Student: The target is Primosomal replication protein N from Riesia, possibly just one domain of it.

Target sequence: MNFNKLVLSGIVHKFIFSKTSPSEIPHYYFLLRHFSKQEEAMLQRNVWCNIMIIASGKKFKRKIEKIHIGSKIIVYGFLNSNYNHNGLQNLVLHAKLIKLINFSGENKSDSSRSS

Starting minibinder: MSEEERARRILDFFAEEGGMTLEEMLNALQDVKIIYRAVLQGLLDWEDILEIIEDGFPEEAAERLARELERRPDARAQYEFVEAAFEEALRRAQ

In silico complex, binder last:
Amino acid sequence: MNFNKLVLSGIVHKFIFSKTSPSEIPHYYFLLRHFSKQEEAMLQRNVWCNIMIIASGKKFKRKIEKIHIGSKIIVYGFLNSNYNHNGLQNLVLHAKLIKLINFSGENKSDSSRSS
Amino acid sequence: MSEEERARRILDFFAEEGGMTLEEMLNALQDVKIIYRAVLQGLLDWEDILEIIEDGFPEEAAERLARELERRPDARAQYEFVEAAFEEALRRAQ
């Protein structure tokens, strides 16, 4: 039995693009920036990482429409390796679930912001 | 009926009506377990549980599992049932 399961929270750093495959499945790509403090060997460490998120399927359309640069989200899914154009390996987190993290309300007519 | 018997019966349903293998059951139940831990920590909620169930289970199995979970009074009890189902599936797969 093999497991490949990852939960990661972070801030959407860059909204890269969407593409539709020949099978008409939408694929949404964006970069997630993570920061946390982790305990390792009884020491506290600051941890930073950036990872590409791929959200595939029509089920993500409405959720992705609410996501913008600066959105705080939780992503659950699995890791995969892709190769970039120069043959170097990139880790990608394939999303099975994306949850927007609610924030305290600042509802002062911000619908016109670039958010 | 005991939670152990309920766990055995839902796995039988997953296999017989859902067409799931033990490996598929283990993978899907593990997803549900992980999301429930986040729910118990206040990070996620019932809608996220339903989403992961619908992602990992065939339609009839997803509906059966959701109904079984809704019979329980709170997220802790629901999580304990998912754990029981996972452990039974693990035992069958040994």
């Amino acid at each position: 039995m093999n497991f490949n399961k990852l939960v990661l929270s972070g801030i959407v750093h860059k909204f890269i693009f969407s593409k539709t495959s020949p099978s008409e499945i939408p694929h949404y790509y964006f970069l997630l920036r993570h920061f946390s403090k982790q305990e390792e060997a009884m020491l506290q460490r600051n941890v930073w990482c950036n990872i590409m998120i791929i959200a595939s399927g029509k089920k993500f359309k409405r959720k992705i429409e609410k996501i913008h640069i600066g959105s705080k989200i939780i992503v659950y899914g699995f890791l995969n390796s892709n190769y970039n154009h120069n043959g170097l390996q990139n880790l990608v987190l394939h999303a099975k679930l994306i949850k927007l993290i609610n924030f305290s309300g600042e509802n002062k007519s911000d619908s016109s912001r670039s958010s | 009926m005991s939670e152990e018997e309920r766990a055995r019966r839902i796995l039988d349903f997953f296999a017989e009506e859902g067409g799931m293998t033990l490996e598929e059951m283990l993978n899907a139940l593990q997803d549900v377990k992980i999301i429930y831990r986040a729910v118990l920590q206040g990070l996620l909620d019932w809608e996220d549980i339903l989403e992961i169930i619908e992602d990992g289970f065939p339609e009839e199995a997803a509906e059966r599992l959701a109904r079984e979970l809704e019979r329980r009074p709170d997220a802790r009890a629901q999580y304990e049932f998912v754990e029981a189902a996972f452990e039974e599936a693990l035992r069958r797969a040994q």

All structures and effects on binding here are a model's predictions, plausible estimates rather than measurements.

The first round makes two edits to the binder, I35→M and I52→E. How does it fare?

Tutor: It is inferior by the score, so the starting design remains the incumbent. Both isoleucines rest against the target's Y76, and the variant has no reliable binding pose. Putting a charge beside that ring may be costly, but the two edits cannot be judged separately.

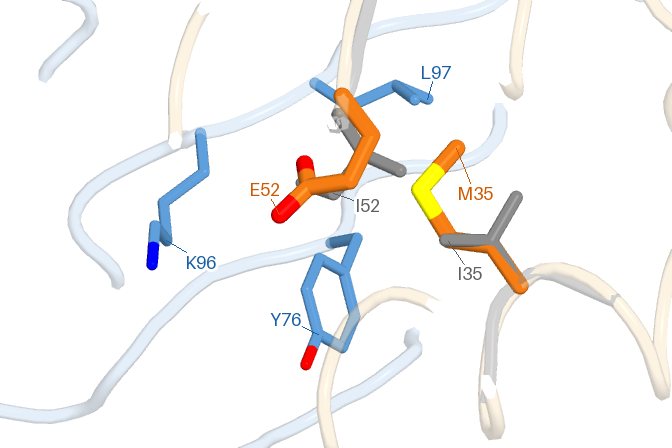
I52→E and I35→M are overlaid on the earlier pose near target Y76, K96 and L97, with old side chains gray, new ones orange and target residues blue. Only one of the repeated predictions is pictured each time, with dashes for its possible hydrogen bonds; the text follows the consensus of the predictions, so the two can differ.

Student: What about N27→Q?

Tutor: That edit is predicted to be deleterious. The binder's N27 hydrogen-bonds to the target's K5, including through the backbone. Glutamine keeps the amide but holds it one carbon farther out, which may not suit this setting. The model cannot place the variant with confidence.

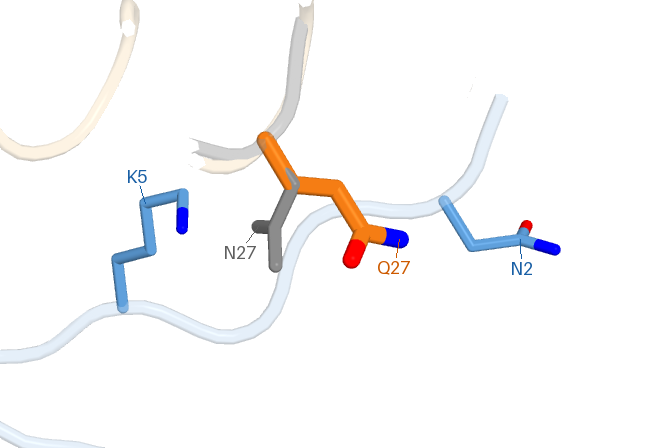
N27→Q is overlaid on the earlier pose beside target N2 and K5.

Student: And I52→W?

Tutor: The variant is expected to be a weaker binder. Isoleucine sits against target Y76, whereas tryptophan yields no trustworthy pose. Both are hydrophobic, so the large indole ring may simply need more room than the site offers.

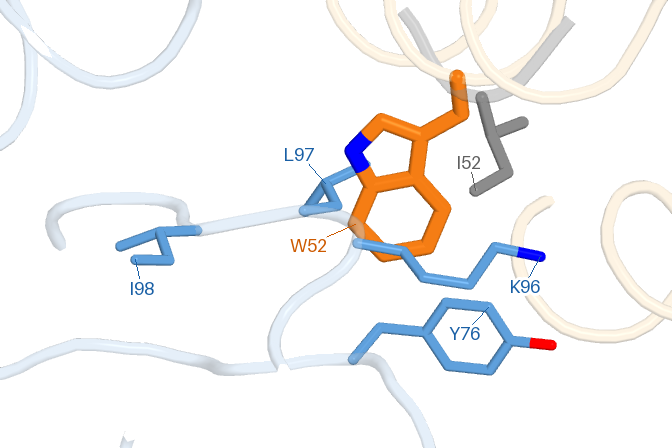
I52→W is overlaid on the earlier pose near target Y76, K96, L97 and I98.

Student: What does Q30→L do?

Tutor: It is far superior by the score and becomes the incumbent. Leucine, in the binder's second helix, touches the same target residues as glutamine did, F3 and K5, and the binder's D31 now also leans on K5. A nonpolar side chain probably matches the phenyl ring and the lysine's hydrocarbon stem better than an amide does.

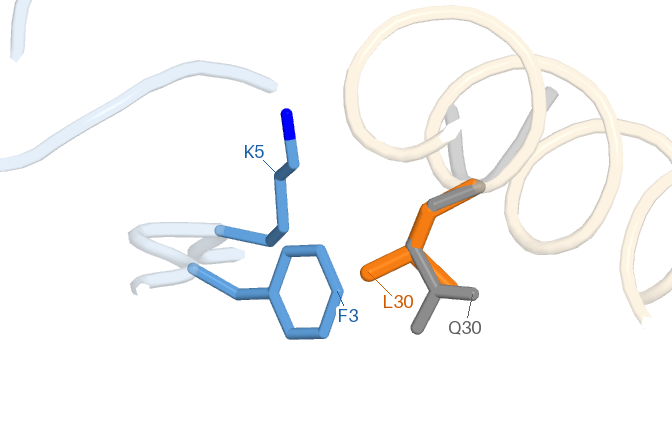
Q30→L is shown with target F3 and K5.

Student: With L30 in place, how do D31→K, D48→G and I52→L fare together?

Tutor: They are predicted to be strongly deleterious. In the incumbent, D31 forms salt bridges with target K5 and K96 and hydrogen-bonds to Y76, D48 pairs with target K99, and I52 contacts target Y76 and K96. The variant has no dependable pose. Removing acids and adding a lysine beside so much positive charge is a likely cause, though no edit is isolated.

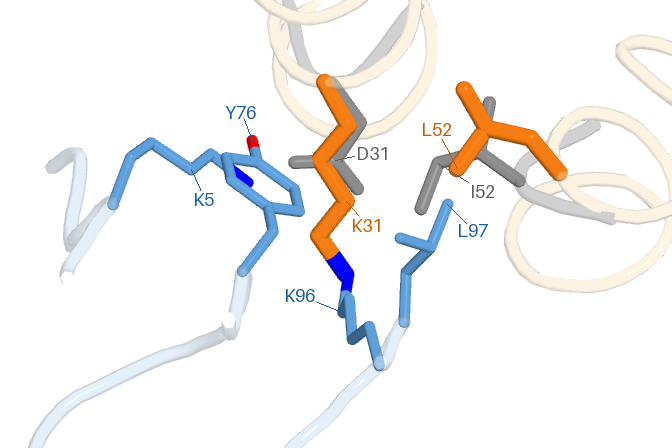
D31→K and I52→L are overlaid on the earlier pose near target K5, Y76, K96 and L97.

Student: The next round combines E24→Q, L26→G and N27→Q.

Tutor: This is expected to be a stronger binder, and all three edits enter the incumbent. Position 24 has no lasting target contact either way, and glycine gives up most of L26's contact with target M1. Q27 keeps a hydrogen bond to target K5 and reaches the backbone of N2. The binder's F86 also meets target F3, while some packing by D31, D48 and I52 disappears. Since N27→Q alone scored lower on the starting design, its value may depend on its neighbors.

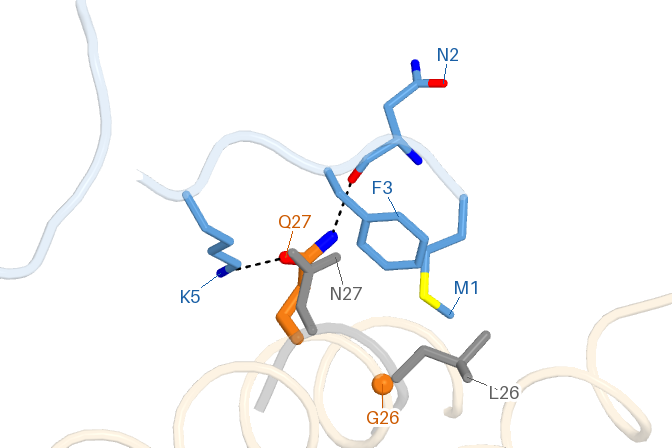
N27→Q and L26→G are shown with target M1, N2, F3 and K5.

Student: From there, what about Q27→I with D55→I?

Tutor: By the score, the pair is far inferior. I27 touches target F3 but cannot make glutamine's hydrogen bonds to N2 and K5. I55 only grazes target K59 and K96, where aspartate formed salt bridges. A little new packing elsewhere apparently fails to repay these polar losses.

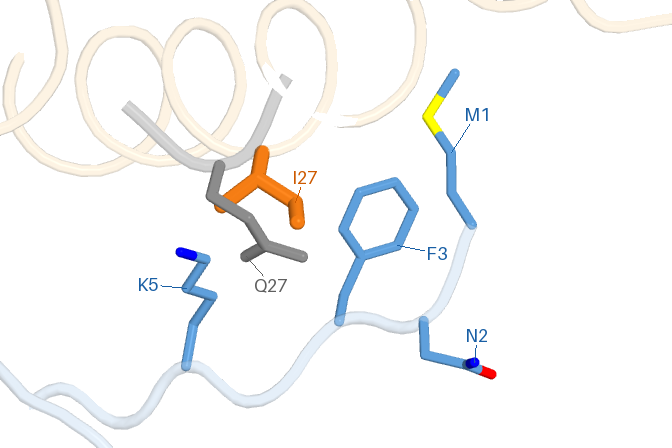
Q27→I is shown with target M1, N2, F3 and K5.

Student: How about D31→V alone?

Tutor: The prediction is strongly deleterious, and here a single edit is responsible. Valine can neither pair with target K5 and K96 nor accept a hydrogen bond from Y76, and no convincing pose remains. The aspartate's carboxylate appears to anchor this part of the interface.

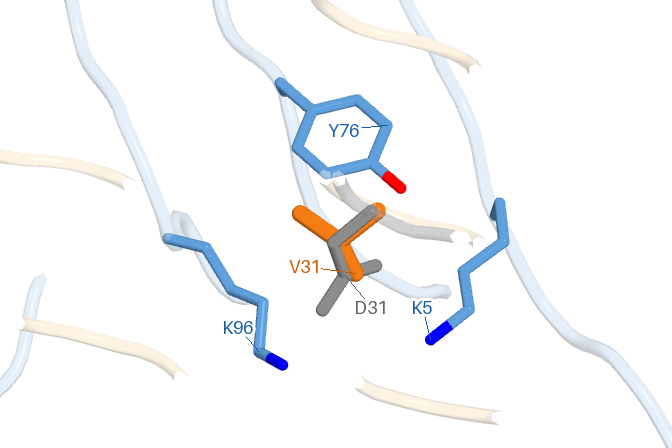
D31→V is overlaid on the earlier pose near target K5, Y76 and K96.

Student: And I52→L with L90→E?

Tutor: That design is expected to bind more weakly. Leucine at 52 still lies against target Y76, but glutamate at 90 loses the faint contact with target M1 and F3. Despite some new packing, the binder's F86 leaves target F3, and D55 loses its salt bridge to target K96. A charge may be unwelcome by that nonpolar patch, though either edit could be responsible.

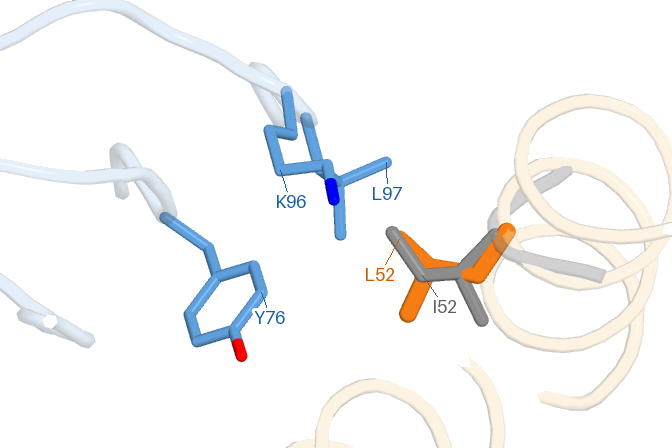
I52→L is shown with target Y76, K96 and L97.

Student: What happens with D31→M, I35→V and I52→V?

Tutor: The result is far inferior by the score. M31 spreads across target K5, Y76, G77 and K96, but without aspartate's salt bridges or hydrogen bond. V35 keeps target Y76 and adds L97, while the shorter V52 loses steady contact. As with D31→V, the missing carboxylate is a likely cause, although the valines may contribute.

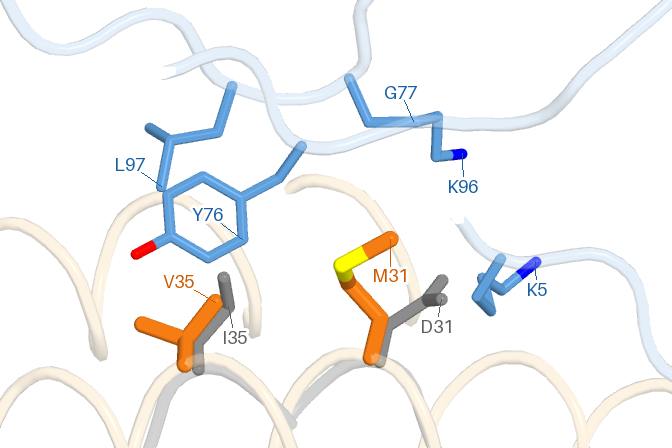
D31→M and I35→V are shown with target K5, Y76, G77, K96 and L97.

Student: What about M1→P, at the binder's own N-terminus?

Tutor: It is predicted to be strongly deleterious. Neither residue has a persistent contact with the target. The binder's D55 loses its salt bridge to target K96, but the contacts do not explain how this edit causes so large a drop.

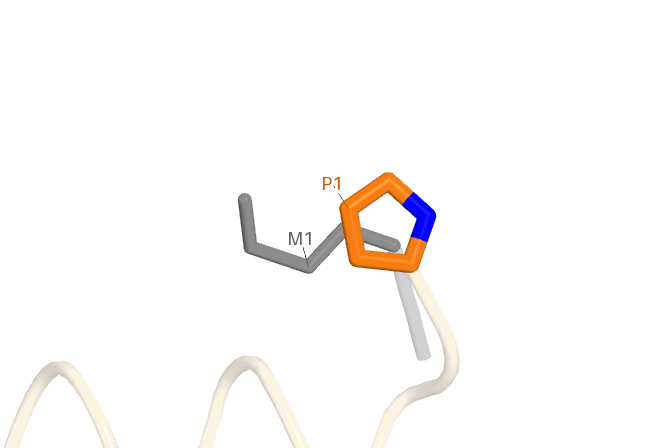
M1→P is shown on the binder, with no target residue near enough to draw.

Student: How do E23→F and I34→M do?

Tutor: Together they give what is expected to be a weaker binder. F23 settles against target M1, where glutamate only brushed M1 and N2. I34 contacts both target K5 and Y76, whereas methionine keeps only Y76. That lost packing could matter, but this round cannot separate the edits.

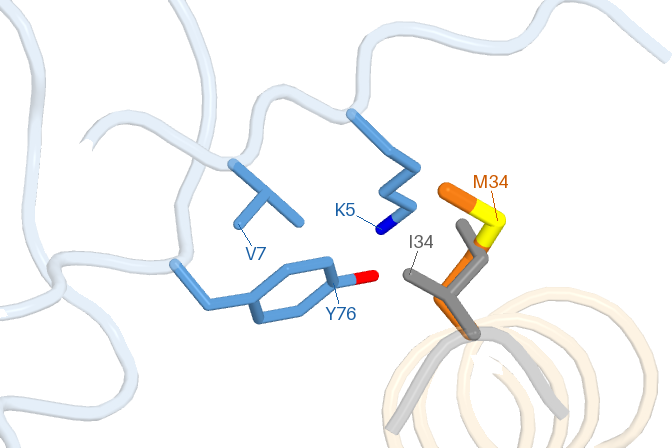
I34→M is shown with target K5, V7 and Y76.

Student: And L44→I with E51→P?

Tutor: This variant is far inferior by the score. L44, in a binder loop, rests on target K99, and E51 forms a salt bridge with target K63. After the edits, the model finds no pose it trusts. Proline removes the charge and may distort the third helix, though the changed branching at 44 could also count.

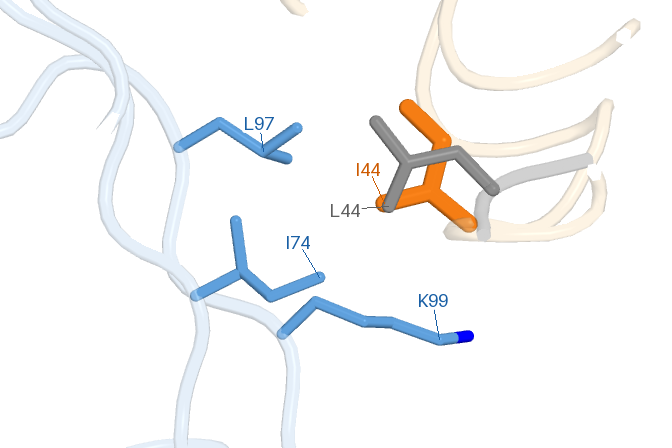
L44→I is overlaid on the earlier pose near target I74, L97 and K99.

Student: What does A75→P do?

Tutor: It is predicted to be neutral, and the incumbent stays. This position in the binder's fifth helix makes no stable target contact with either residue. Proline is evidently tolerated here in the model, so its cost seems to depend on where it goes.

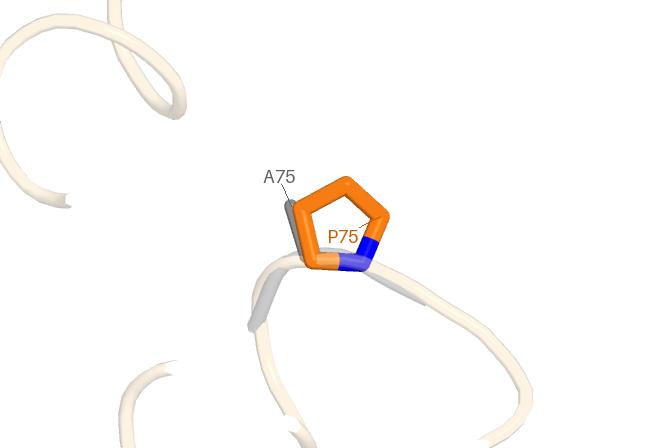
A75→P is shown on the binder, with no target residue near enough to draw.

Student: How about E51→A with D55→Y?

Tutor: The pair is predicted to be deleterious. A51 gives up the salt bridge to target K63 and hardly reaches L97. Y55 lies against target F60 and K96, replacing the salt bridges to K59 and K96. Binder I35, D48 and I52 gain packing too, yet these lysines seem better served by acids.

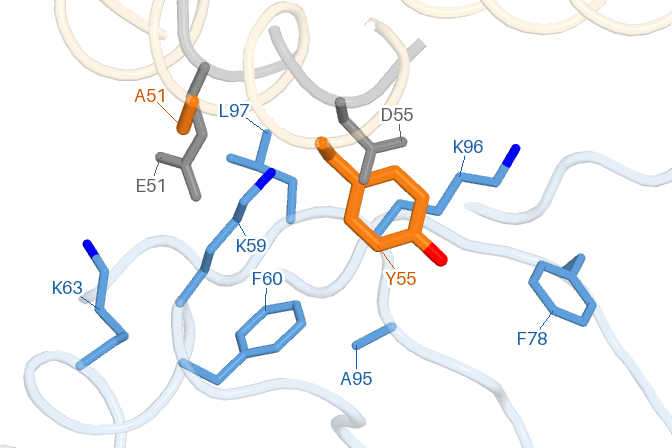
D55→Y and E51→A are shown with target K59, F60, K63, F78, K96 and L97.

Student: What comes of L22→I with A38→L?

Tutor: The variant is superior by the score and takes over as the incumbent. Position 22 only skims target M1, before and after. Alanine at 38 had no steady contact, but leucine reaches target V7, and the binder's I52 regains contact with target K96. The new hydrophobic contact with V7 is the likelier explanation, although neither edit appears alone.

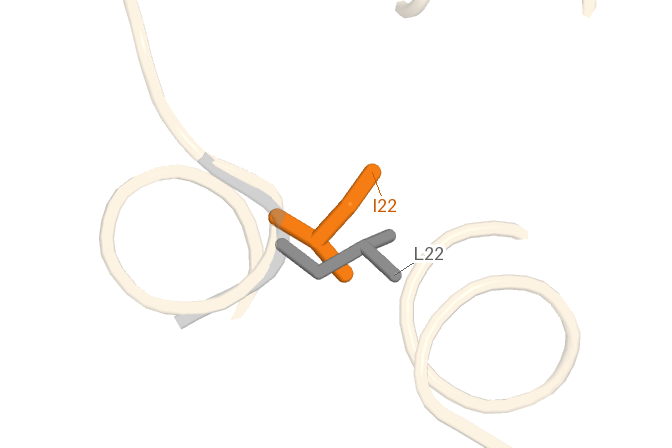
L22→I is shown on the binder, with no target residue near enough to draw.

Student: On that design, what about L30→I?

Tutor: It is about level by the score, so leucine stays. Isoleucine keeps target F3 but loses K5, while the binder's Q27 picks up target F3 and D48 picks up target L97. Either aliphatic shape seems to serve, consistent with nonpolar character being what counts here.

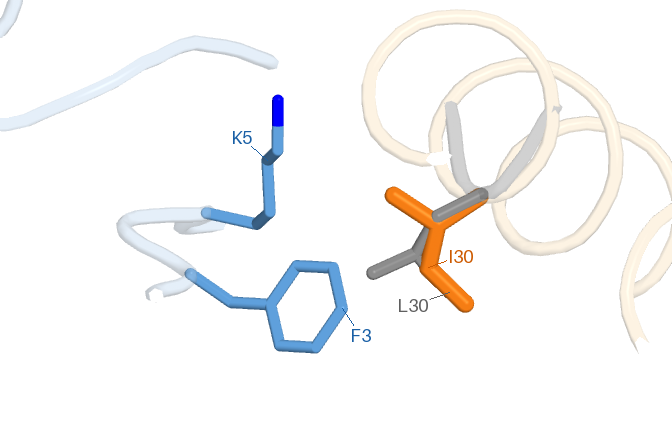
L30→I is shown with target F3 and K5, with the old binder overlaid on the new pose.

Student: And E23→K, G26→A and D48→G together?

Tutor: A weaker binder is expected. K23 and A26 both make firmer contact with target M1, but G48 loses the packing and salt bridge with target K99. The binder's D45 also loses its bridge to K99, and I52 and L90 shed contacts. Leaving that lysine unpaired is a plausible cause, and glycine may loosen the helix, but the edits are not separated.

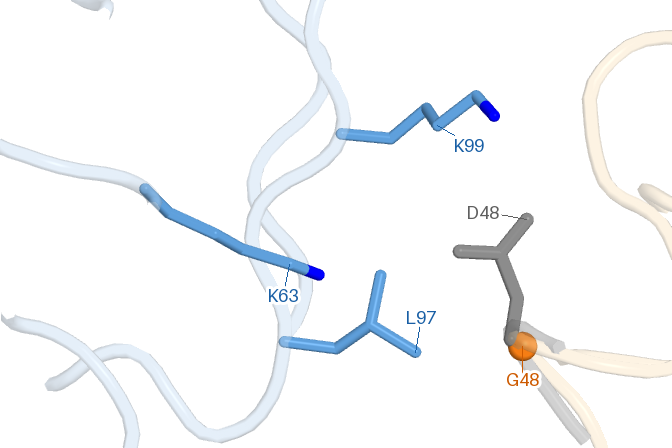
D48→G is shown with target K63, L97 and K99.

Student: What about E23→F by itself?

Tutor: The edit is predicted to be neutral and is not kept. Phenylalanine turns a glancing contact with target M1 into real packing, while the binder's L90 loses that same residue, perhaps an even trade. This suggests that I34→M caused the earlier pair's decline, although the incumbent has changed since then.

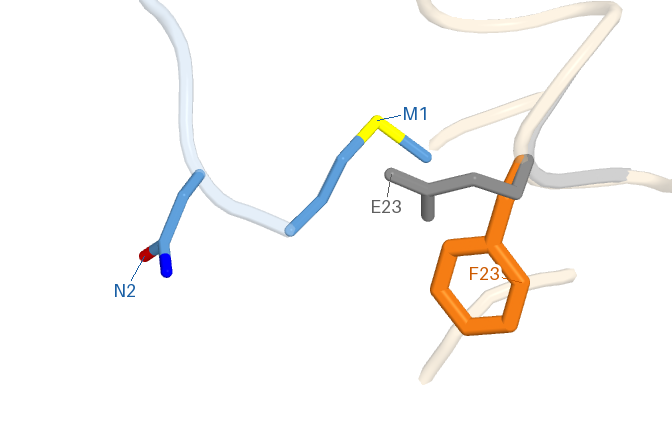
E23→F is shown with target M1 and N2.

Student: Which design comes out best, then?

Tutor: The incumbent carrying L22→I, E24→Q, L26→G, N27→Q, Q30→L and A38→L. It is far superior to the start by the score, and its interface is predicted with confidence.

Final sequence: MSEEERARRILDFFAEEGGMTIEQMGQALLDVKIIYRLVLQGLLDWEDILEIIEDGFPEEAAERLARELERRPDARAQYEFVEAAFEEALRRAQ

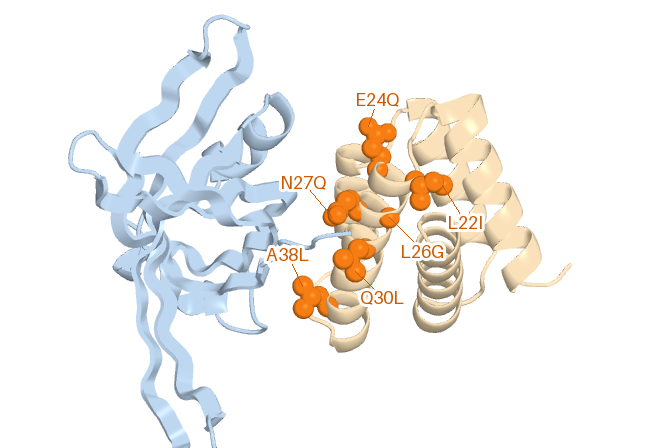
The final complex is shown with the target pale blue, the binder pale orange and side chains that differ from the start as orange spheres.

Student: What does this target want from a binder?

Tutor: The predictions favor acids facing its lysines, with moderately sized hydrophobic residues alongside. The best-supported acid is the binder's D31, which engages target K5, K96 and Y76. Binder D45 and D48 pair with target K99, E51 with K63, and D55 with K59 and K96, though evidence for their importance comes only from contacts and combined edits.

Among the nonpolar positions, leucine or isoleucine at binder position 30, against target F3, gives the clearest predicted gain. Binder I34, I35 and I52 cover target Y76, L38 reaches V7, L44 rests on K99, and F86 and L90 meet F3 and M1. At binder position 27, the best design uses glutamine to hydrogen-bond with target N2 and K5, a choice that seems to depend on its surroundings.

The predictions argue against trading the interface acids for hydrophobic residues, lysine or glycine, even when packing increases. They also disfavor tryptophan at binder position 52, proline at position 1 and, less certainly, proline at 51 and methionine at 34. Extra packing on target M1 from position 23 brings no predicted benefit.